Interviewer: The target is the glycine cleavage system transcriptional repressor from Gammaproteobacteria, possibly just one domain of it: MSTTLIISAIAPNRPGMANDIAHLIQEFGTTILESHMTVMSNEFTVIMEVTGPWNALAKLEHQLPMKAHKLGMLTMLKRSDKLAEEPQWTAYRVIISDVKDRGIINQVTSFFAENHVNIEEVNCRTFLAPQSEALNGELKMTVTLDKTQPFDELRSKFEQFCKVSNLKAEITPLKNC

The starting design is a minibinder of 63 residues: MREPLPIRLRVSQSDDLEAIMRDIRREQRANPDKVLMVSVRWEGEIDPAHMRRFYALLARPFN

Co-folded model of the target and the binder:
């Protein structure tokens, strides 16, 4: 088991924000394992998983809020224990087409929750067509299975769920990022 | 509200960051109505300079 810091930052968007936060993290002798960056309502947002020597993580945890604030960034940090042996998981892409009912999102997420499948990402796109029907849409998900969960069993359950729910869907392995 | 343009990357020390960035910008140009969302997982040992160069290249405006 190893310790990481989960760090989020938000600030008014400006050129150089991604570089500034990455530089600040590295100044403490820590490194970024993973980052997710986007702009929301003209705010730059990022969440990061950061690791490093115990001393460096401790310094980062104590000093980052003030140093980031001087750059105009609001930050939040949380210690997290990453499994020392990464559980071998496999990722799958789920695509549900021709979605006509917004309740479908809840049904599909409930299906995966009930089957103990982790949902990593959900992206839903809806089309409002004034001339034809109210909603049409597409739901894309990334889900992950622990190696102890047999994919063939899950796929069979998912296919039956989709058949009963009248959903046009597919679930396929996603081993390449 | 604009739709997200998710881009998911696994990046290692040996990757050509300029090529990755050209691909990202090509996707941006093809989807001008969408908001770029970049997710990066760093794989293996990464020189700090290599990692920072990626974020410096990414730090140009998200348009």
């Amino acid at each position: 088991m190893s310790t990481t810091l989960i760090i989020s930052a938000i600030a008014p968007n400006r050129p150089g924000m991604a570089n500034d936060i990455a530089h600040l993290i590295q100044e403490f002798g820590t490194t970024i394992l993973e980052s997710h960056m986007t702009v929301m309502s003209n705010e730059f947002t990022v969440i990061m998983e950061v690791t490093g020597p115990w001393n460096a993580l401790a310094k980062l945890e104590h000093q980052l809020p003030m140093k980031a604030h001087k750059l105009g960034m609001l930050t939040m940090l949380k210690r997290s224990d990453k499994l020392a042996e990464e559980p071998q998981w496999t990722a799958y892409r789920v695509i549900i087409s021709d979605v006509k009912d917004r309740g479908i999102i809840n049904q599909v997420t409930s299906f995966f929750a009930e089957n103990h499948v982790n949902i990593e990402e959900v992206n839903c796109r809806t089309f409002l067509a004034p001339q034809s029907e109210a909603l049409n849409g597409e739901l894309k998900m990334t889900v992950t299975l622990d190696k102890t969960q047999p994919f063939d069993e899950l796929r069979s359950k998912f296919e039956q769920f989709c058949k009963v729910s009248n959903l046009k869907a597919e679930i396929t392995p996603l081993k390449n990022c | 509200m604009r739709e997200p343009l998710p881009i998911r990357l696994r990046v290692s020390q040996s990757d050509d960051l300029e090529a990755i960035m050209r691909d990202i910008r090509r996707e941006q140009r093809a989807n001008p109505d969408k908001v770029l969302m970049v997710s990066v997982r760093w794989e293996g040992e990464i020189d700090p300079a290599h990692m920072r160069r990626f974020y410096a290249l990414l730090a140009r405006p998200f348009n």

Where do they meet?

Designer: The binder's second strand pairs with a target strand, with backbone hydrogen bonds from binder L36, V38, V40 and W42 to target T38, M37, S35 and L33. The binder's second helix lies against target N19, A22, H23 and Q26, and its Y55 reaches across to target I32, S35 and M37. All the structures and binding outcomes we discuss are computed predictions, not measurements.

Interviewer: We'll call the best design so far the reference. Will the target be bound less tightly after the binder replacements R8->K, L58->A and P61->G?

Designer: Yes, far less tightly, the prediction says. R8, on the first strand, forms a salt bridge with target E121. In the second helix, L58 rests against target M37, while P61 has no lasting contact. The mutant cannot be placed reliably. Alanine offers less hydrophobic surface and glycine adds flexibility, but no replacement can be singled out.

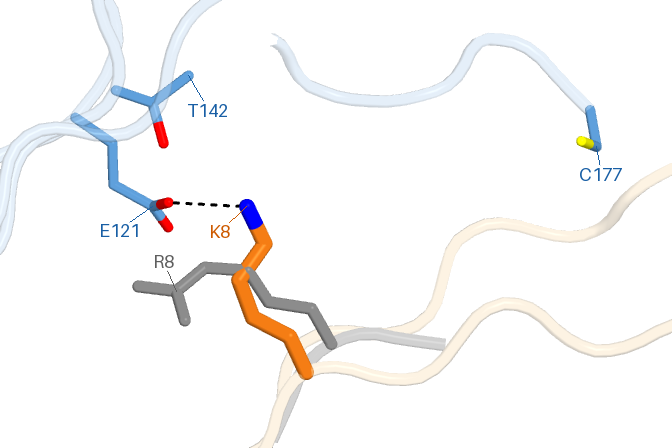
R8->K with target E121, T142 and C177, showing the old side chain in gray, the new in orange and target residues in blue. Only one of the repeated predictions is pictured each time, with dashes for its possible hydrogen bonds; the text goes by what most predictions agree on, which may be fewer bonds.

Interviewer: Is L36->Y with S39->D an upgrade?

Designer: No, a large predicted downgrade, with no dependable binding arrangement. Both sit on the pairing strand, where L36 bonds to target T38 through its backbone and S39 touches and hydrogen bonds to target H36. Tyrosine could keep a backbone bond, so its bulk or the aspartate's fit may be the trouble.

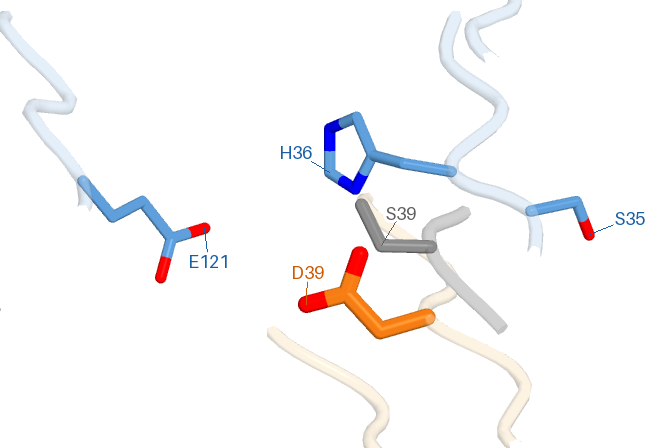
S39->D with target S35, H36 and E121.

Interviewer: How does the mutant with E3->H, R8->V and S39->N fare against the reference?

Designer: It is predicted to fare much worse. In the reference, loop residue E3 lies against target R125, R8 pairs with target E121, and S39 bonds to target H36. The new contacts are uncertain, though valine cannot form a salt bridge and asparagine needs more room than serine.

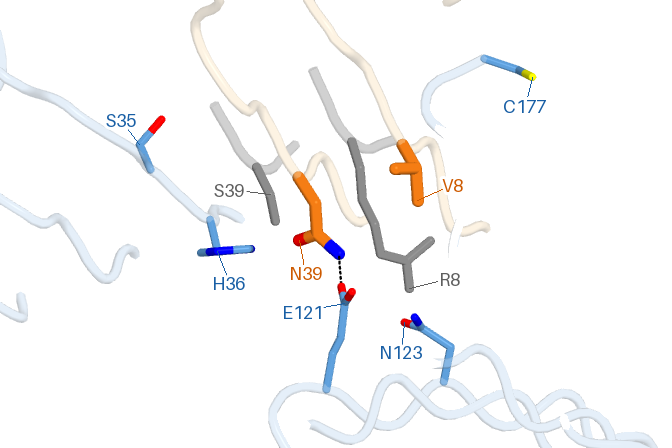
S39->N and R8->V with target S35, H36, E121, N123 and C177.

Interviewer: Does E3->K with A56->E weaken or strengthen binding?

Designer: It weakens predicted binding and leaves the binder's position unclear. Lysine would put a positive charge near target R125, and glutamate would crowd the spot where A56, in the second helix, meets target N19. Either could contribute.

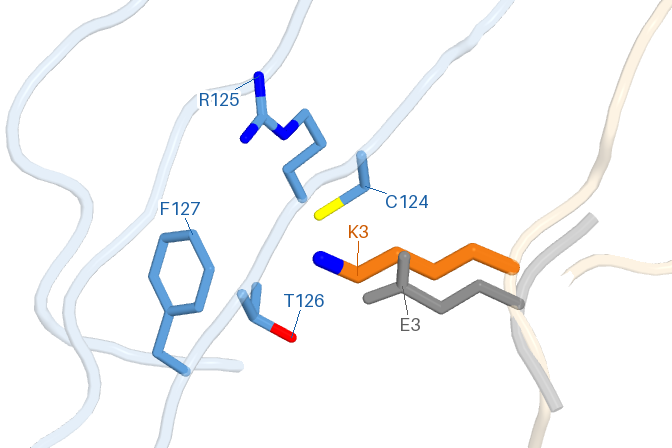
E3->K with target C124, R125, T126 and F127.

Interviewer: Will the target be held less tightly after A59->I and F62->V?

Designer: Yes, the computed hold is far weaker, with no convincing fit. Near the end of the second helix, A59 nestles against target G16 and N19 and shares a backbone hydrogen bond with G16, while F62 has no consistent partner. Both new residues branch close to the backbone, which may unsettle the helix.

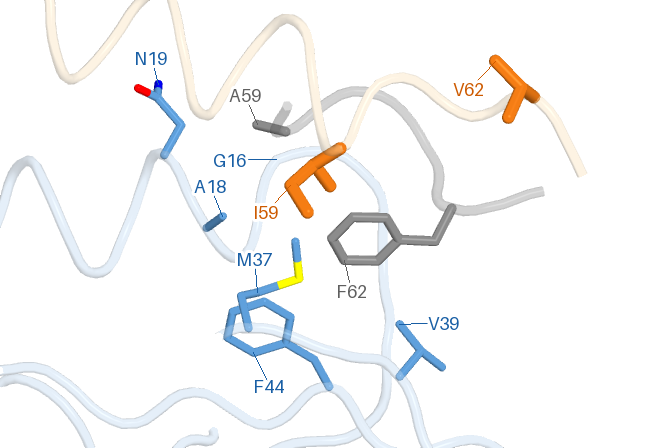
A59->I and F62->V with target G16, A18, N19, M37, V39 and F44.

Interviewer: Do L36->M, R52->Y and A56->S make an upgrade?

Designer: No, a steep downgrade in the prediction. R52, in the second helix, touches and hydrogen bonds to target H23, with A56 one turn along by target N19 and L36 bonded to target T38. A rigid ring may suit position 52 poorly, but the mutant's placement is too uncertain to tell.

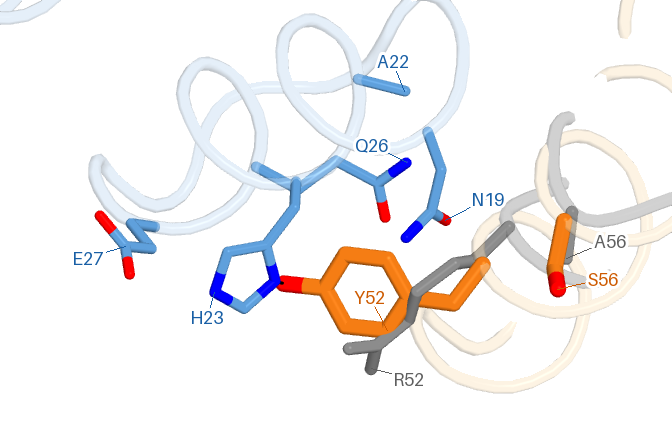
R52->Y and A56->S with target N19, A22, H23, Q26 and E27.

Interviewer: How does the combination of L36->Y, R41->Y and A56->S fare?

Designer: Far worse, as modelled, and without a trustworthy complex. R41 lies on the pairing strand against target E34, so tyrosine removes a positive charge beside an acid. The other replacements, by target T38 and N19, have each appeared in a losing mutant and remain suspects too.

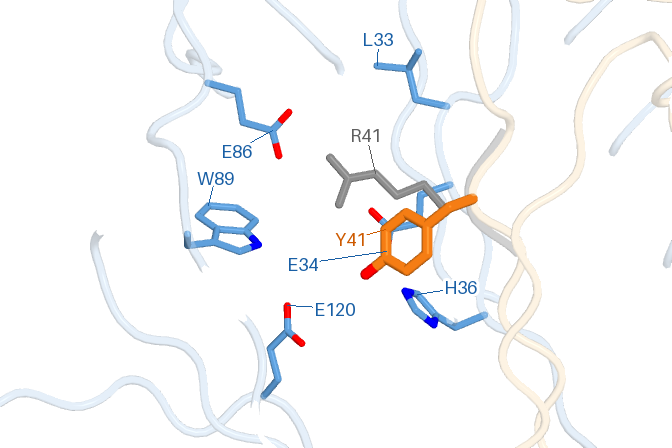
R41->Y, overlaid on the reference pose, with target L33, E34, H36, E86, W89 and E120.

Interviewer: Does K34->S alone weaken or strengthen binding?

Designer: It strengthens predicted binding, and this mutant becomes the reference. Neither lysine nor serine at this loop position keeps contact with the target. The gains appear at binder F62, which now makes a backbone hydrogen bond to target N13 and settles against target M37 and T38. The effect seems indirect, and the contacts don't reveal how it arises.

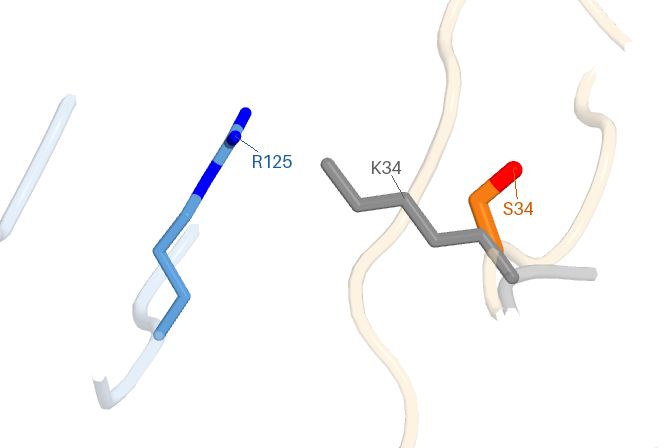
K34->S with target R125.

Interviewer: Will the target be bound less tightly after E3->F, R52->I and F62->Y?

Designer: No, about equally tightly by prediction, so the reference stays. F3 still touches target R125 but gives up the salt bridge E3 makes in this reference. I52 trades a hydrogen bond to target Q26 for packing across A22, H23 and Q26. Y62 keeps only target V39 of the phenylalanine's partners, and binder P48 and A56 lose their contacts with target Q26 and N19. The new packing may offset those losses.

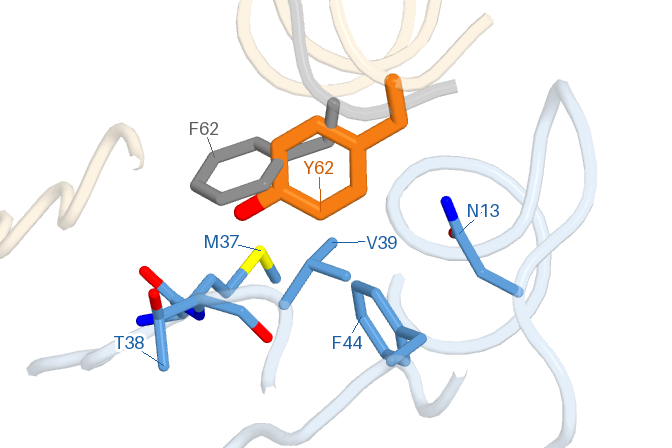
F62->Y with target N13, M37, T38, V39 and F44.

Interviewer: Is R41->F with M51->H an upgrade?

Designer: No, a severe computed downgrade, with no clear docking position. In the reference, R41 forms a salt bridge with target E34, despite the like charge of target K82 nearby, and M51 in the second helix leans on target I32. Losing the charge pair could hurt, as could setting a polar ring against isoleucine.

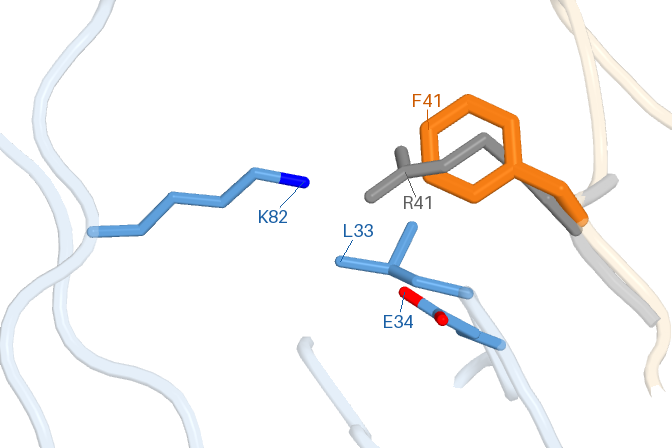
R41->F with target L33, E34 and K82.

Interviewer: How do R10->E, L58->R and F62->L fare together?

Designer: Much worse than the reference, the prediction says. R10, on the first strand, only grazes target C177, and L58 only grazes target M37, whereas F62 covers target M37, T38 and V39. The mutant's contacts are unresolved. Leucine may cover that patch less well, and arginine would bring a charge beside it.

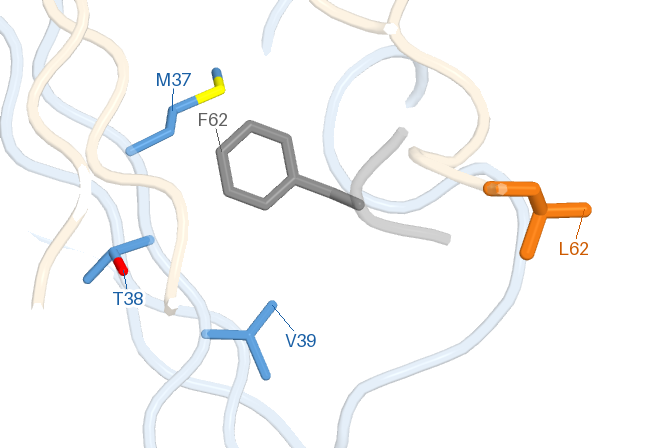
F62->L, overlaid on the reference pose, with target M37, T38 and V39.

Interviewer: Does R52->Q with A59->S weaken or strengthen binding?

Designer: It strengthens modelled binding, and both replacements join K34->S in the reference. Q52 keeps the packing on target H23 and the hydrogen bond to Q26, adding bonds to N19 and to the backbone of N19 and H23. S59 stays against target G16 and bonds to the backbone of A18 and N19. Binder M51 also gains contact with target Q26, while E3 loses its salt bridge to target R125 and A56 eases off target N19. Neutral hydrogen bonding groups seem to suit this target helix, though the credit can't be divided.

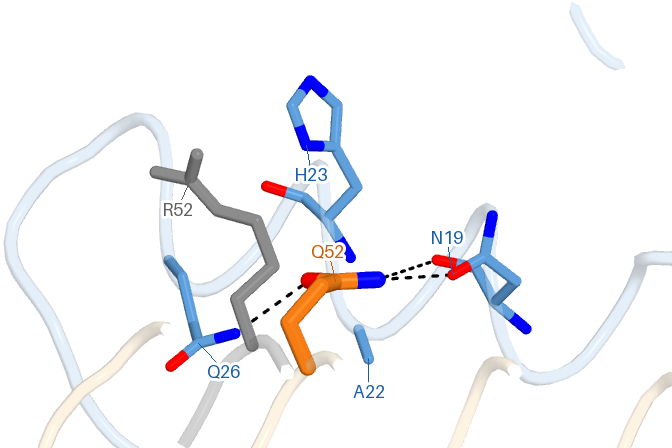
R52->Q with target N19, A22, H23 and Q26.

Interviewer: Will the target be held less tightly after P4->Q and S59->Y?

Designer: No, the expected hold is about the same, and neither is kept. Q4, on the first strand, loses the proline's contact with target R125. Y59 gives up the serine's hydrogen bonds and lies against target R14 and P15. The binder shifts, bringing A56 onto target N19 and F62 onto target M37 and T38, so a large residue apparently can be accommodated at 59.

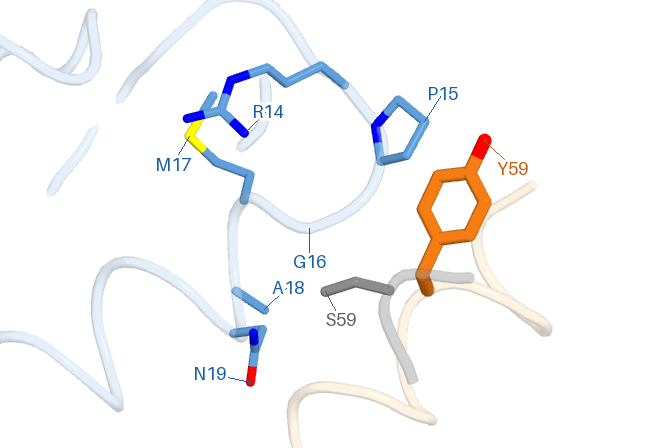
S59->Y with target R14, P15, G16, M17, A18 and N19.

Interviewer: Is M1->Y with E3->Y an upgrade?

Designer: No, more of a predicted sidegrade, and the reference stands. Position 1, at the tip of the opening loop, stays free of the target either way. Y3 rests on target R125, which E3 now only brushes, but that contact brings no evident benefit.

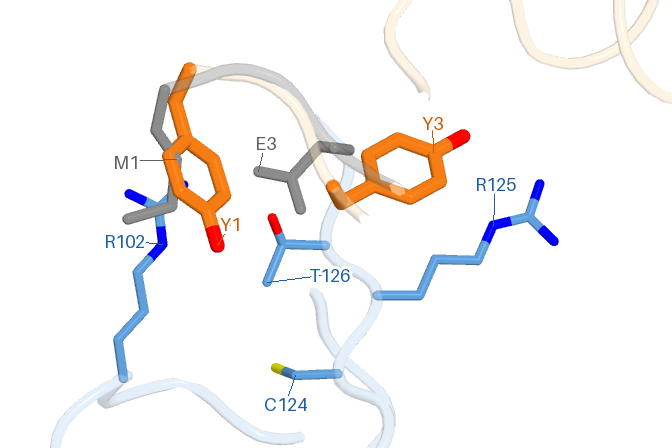
E3->Y and M1->Y with target R102, C124, R125 and T126.

Interviewer: Briefly, how does the mutant with V35->Y, S39->L and W42->Y fare?

Designer: Far worse by prediction, with no reliable placement. All three lie on the pairing strand. V35 skims target T38 and V39, S39 bonds to target H36, and W42 covers target I32 and L33. Leucine lacks the serine's hydroxyl and tyrosine is smaller than tryptophan, so the strand may lose support at two points.

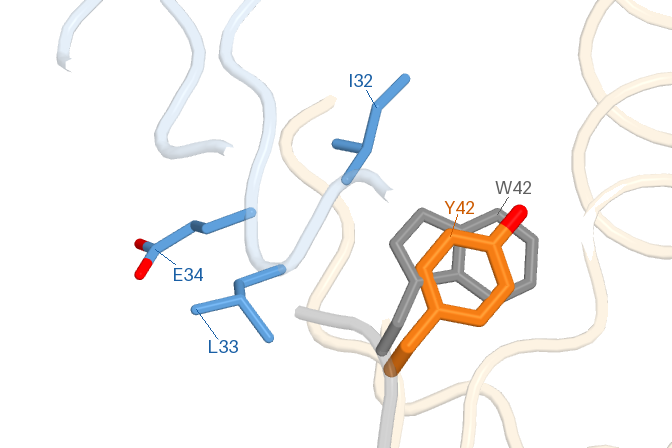
W42->Y, overlaid on the reference pose, with target I32, L33 and E34.

Interviewer: Do R41->S, P48->E and A56->Q weaken or strengthen binding?

Designer: They greatly weaken computed binding, and the new geometry is uncertain. Serine cannot replace the salt bridge from R41 to target E34. P48 bonds through its backbone to target Q26, and its rigidity may help position the second helix. A56 hardly reaches target N19. This is the third different replacement of R41 in a losing mutant, though none comes alone.

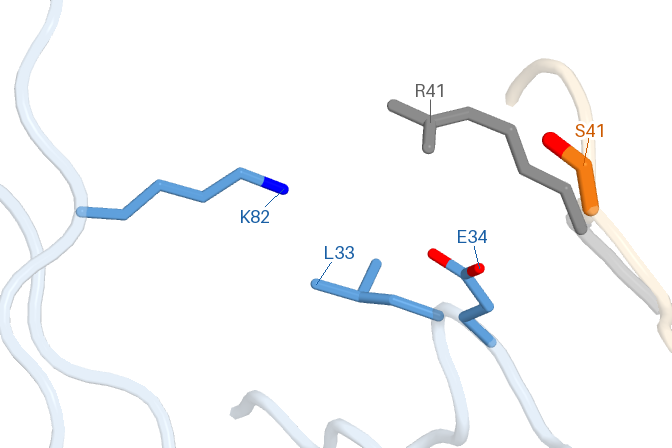
R41->S, overlaid on the reference pose, with target L33, E34 and K82.

Interviewer: Will the target be bound less tightly after M51->K alone?

Designer: Yes, far less tightly, as predicted. Methionine packs against target Q26 and I32. Lysine loses that packing and instead hydrogen bonds to the backbone of I32, while binder S59 gains a backbone bond to target G16. The likely lesson is that this spot prefers a nonpolar side chain, and extra hydrogen bonds don't repay the cost of a charge there.

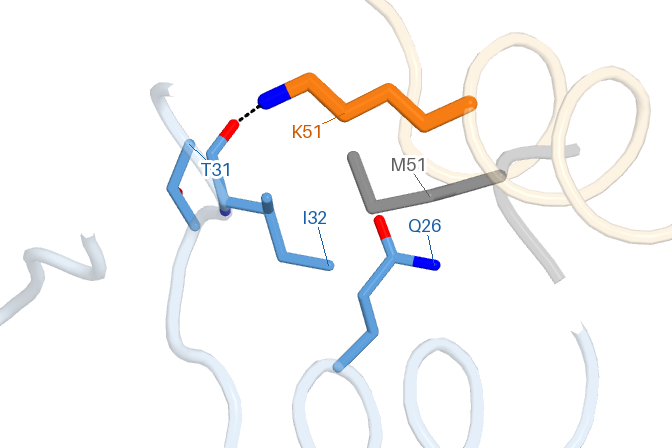
M51->K with target Q26, T31 and I32.

Interviewer: Are M51->I, R60->P and P61->L an upgrade?

Designer: Yes, a predicted upgrade, and all three enter the reference. I51 stays against target Q26 but leaves I32. Positions 60 and 61, late in the second helix, have no stable target contact before or after. The binder shifts, so that S59 bonds to the backbone of target G16 and M17 in place of N19, and F62 makes a backbone bond to target N13. Moving the proline may reshape the helix end, but its effect can't be separated from the isoleucine's.

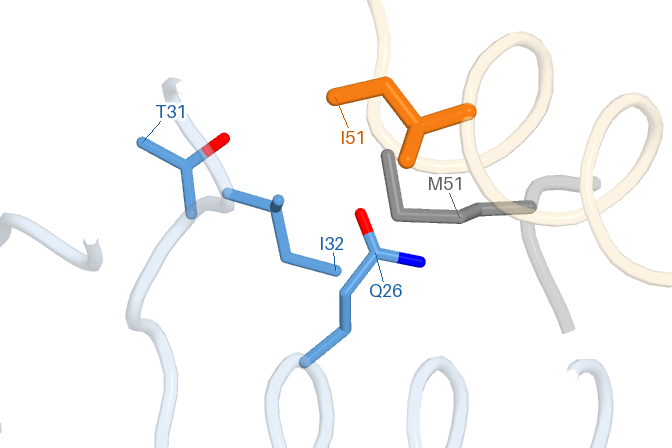
M51->I with target Q26, T31 and I32.

Interviewer: Which design is best overall?

Designer: That one, carrying K34->S, M51->I, R52->Q, A59->S, R60->P and P61->L. It is predicted to bind far better than the start, with a confidently modelled interface: MREPLPIRLRVSQSDDLEAIMRDIRREQRANPDSVLMVSVRWEGEIDPAHIQRFYALLSPLFN

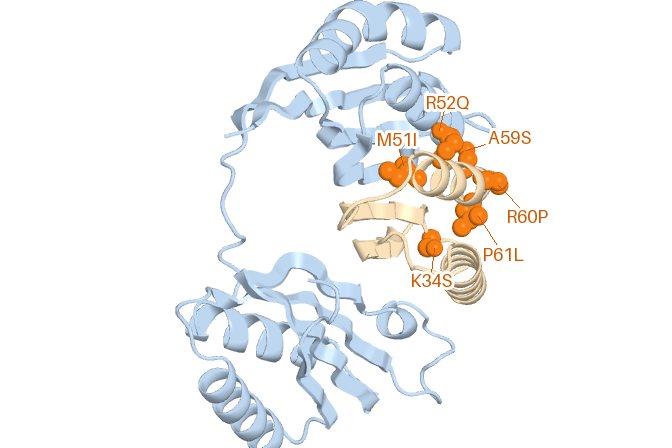
The whole final complex, with the target pale blue, the binder pale orange and side chains that differ from the start as orange spheres.

Interviewer: So what does this target want from a binder?

Designer: The predictions favor a strand paired through the backbones of binder L36, V38, V40 and W42. Along it, they favor a small hydroxyl at 39 for target H36, a positive charge at 41 for target E34, and a broad aromatic at 42 for target I32 and L33. Those preferences are inferred from mutants with several replacements. Binder R8 adds a salt bridge, to target E120 in the final design.

On the second helix, they favor a nonpolar residue at 51, glutamine at 52 together with serine at 59 to hydrogen bond along the target helix, and an aromatic at 62, where phenylalanine covers target M37, T38, V39 and F44. Binder Y55 spans the target's helix and strand, though no mutant tests it. Serine is preferred to lysine at loop position 34, while the salt bridge from position 3 looks dispensable.

The clearest thing to avoid is lysine at 51. With less certainty, the predictions also disfavor replacing L36, S39 or R41, enlarging A56, and exchanging L58 for something tiny or charged.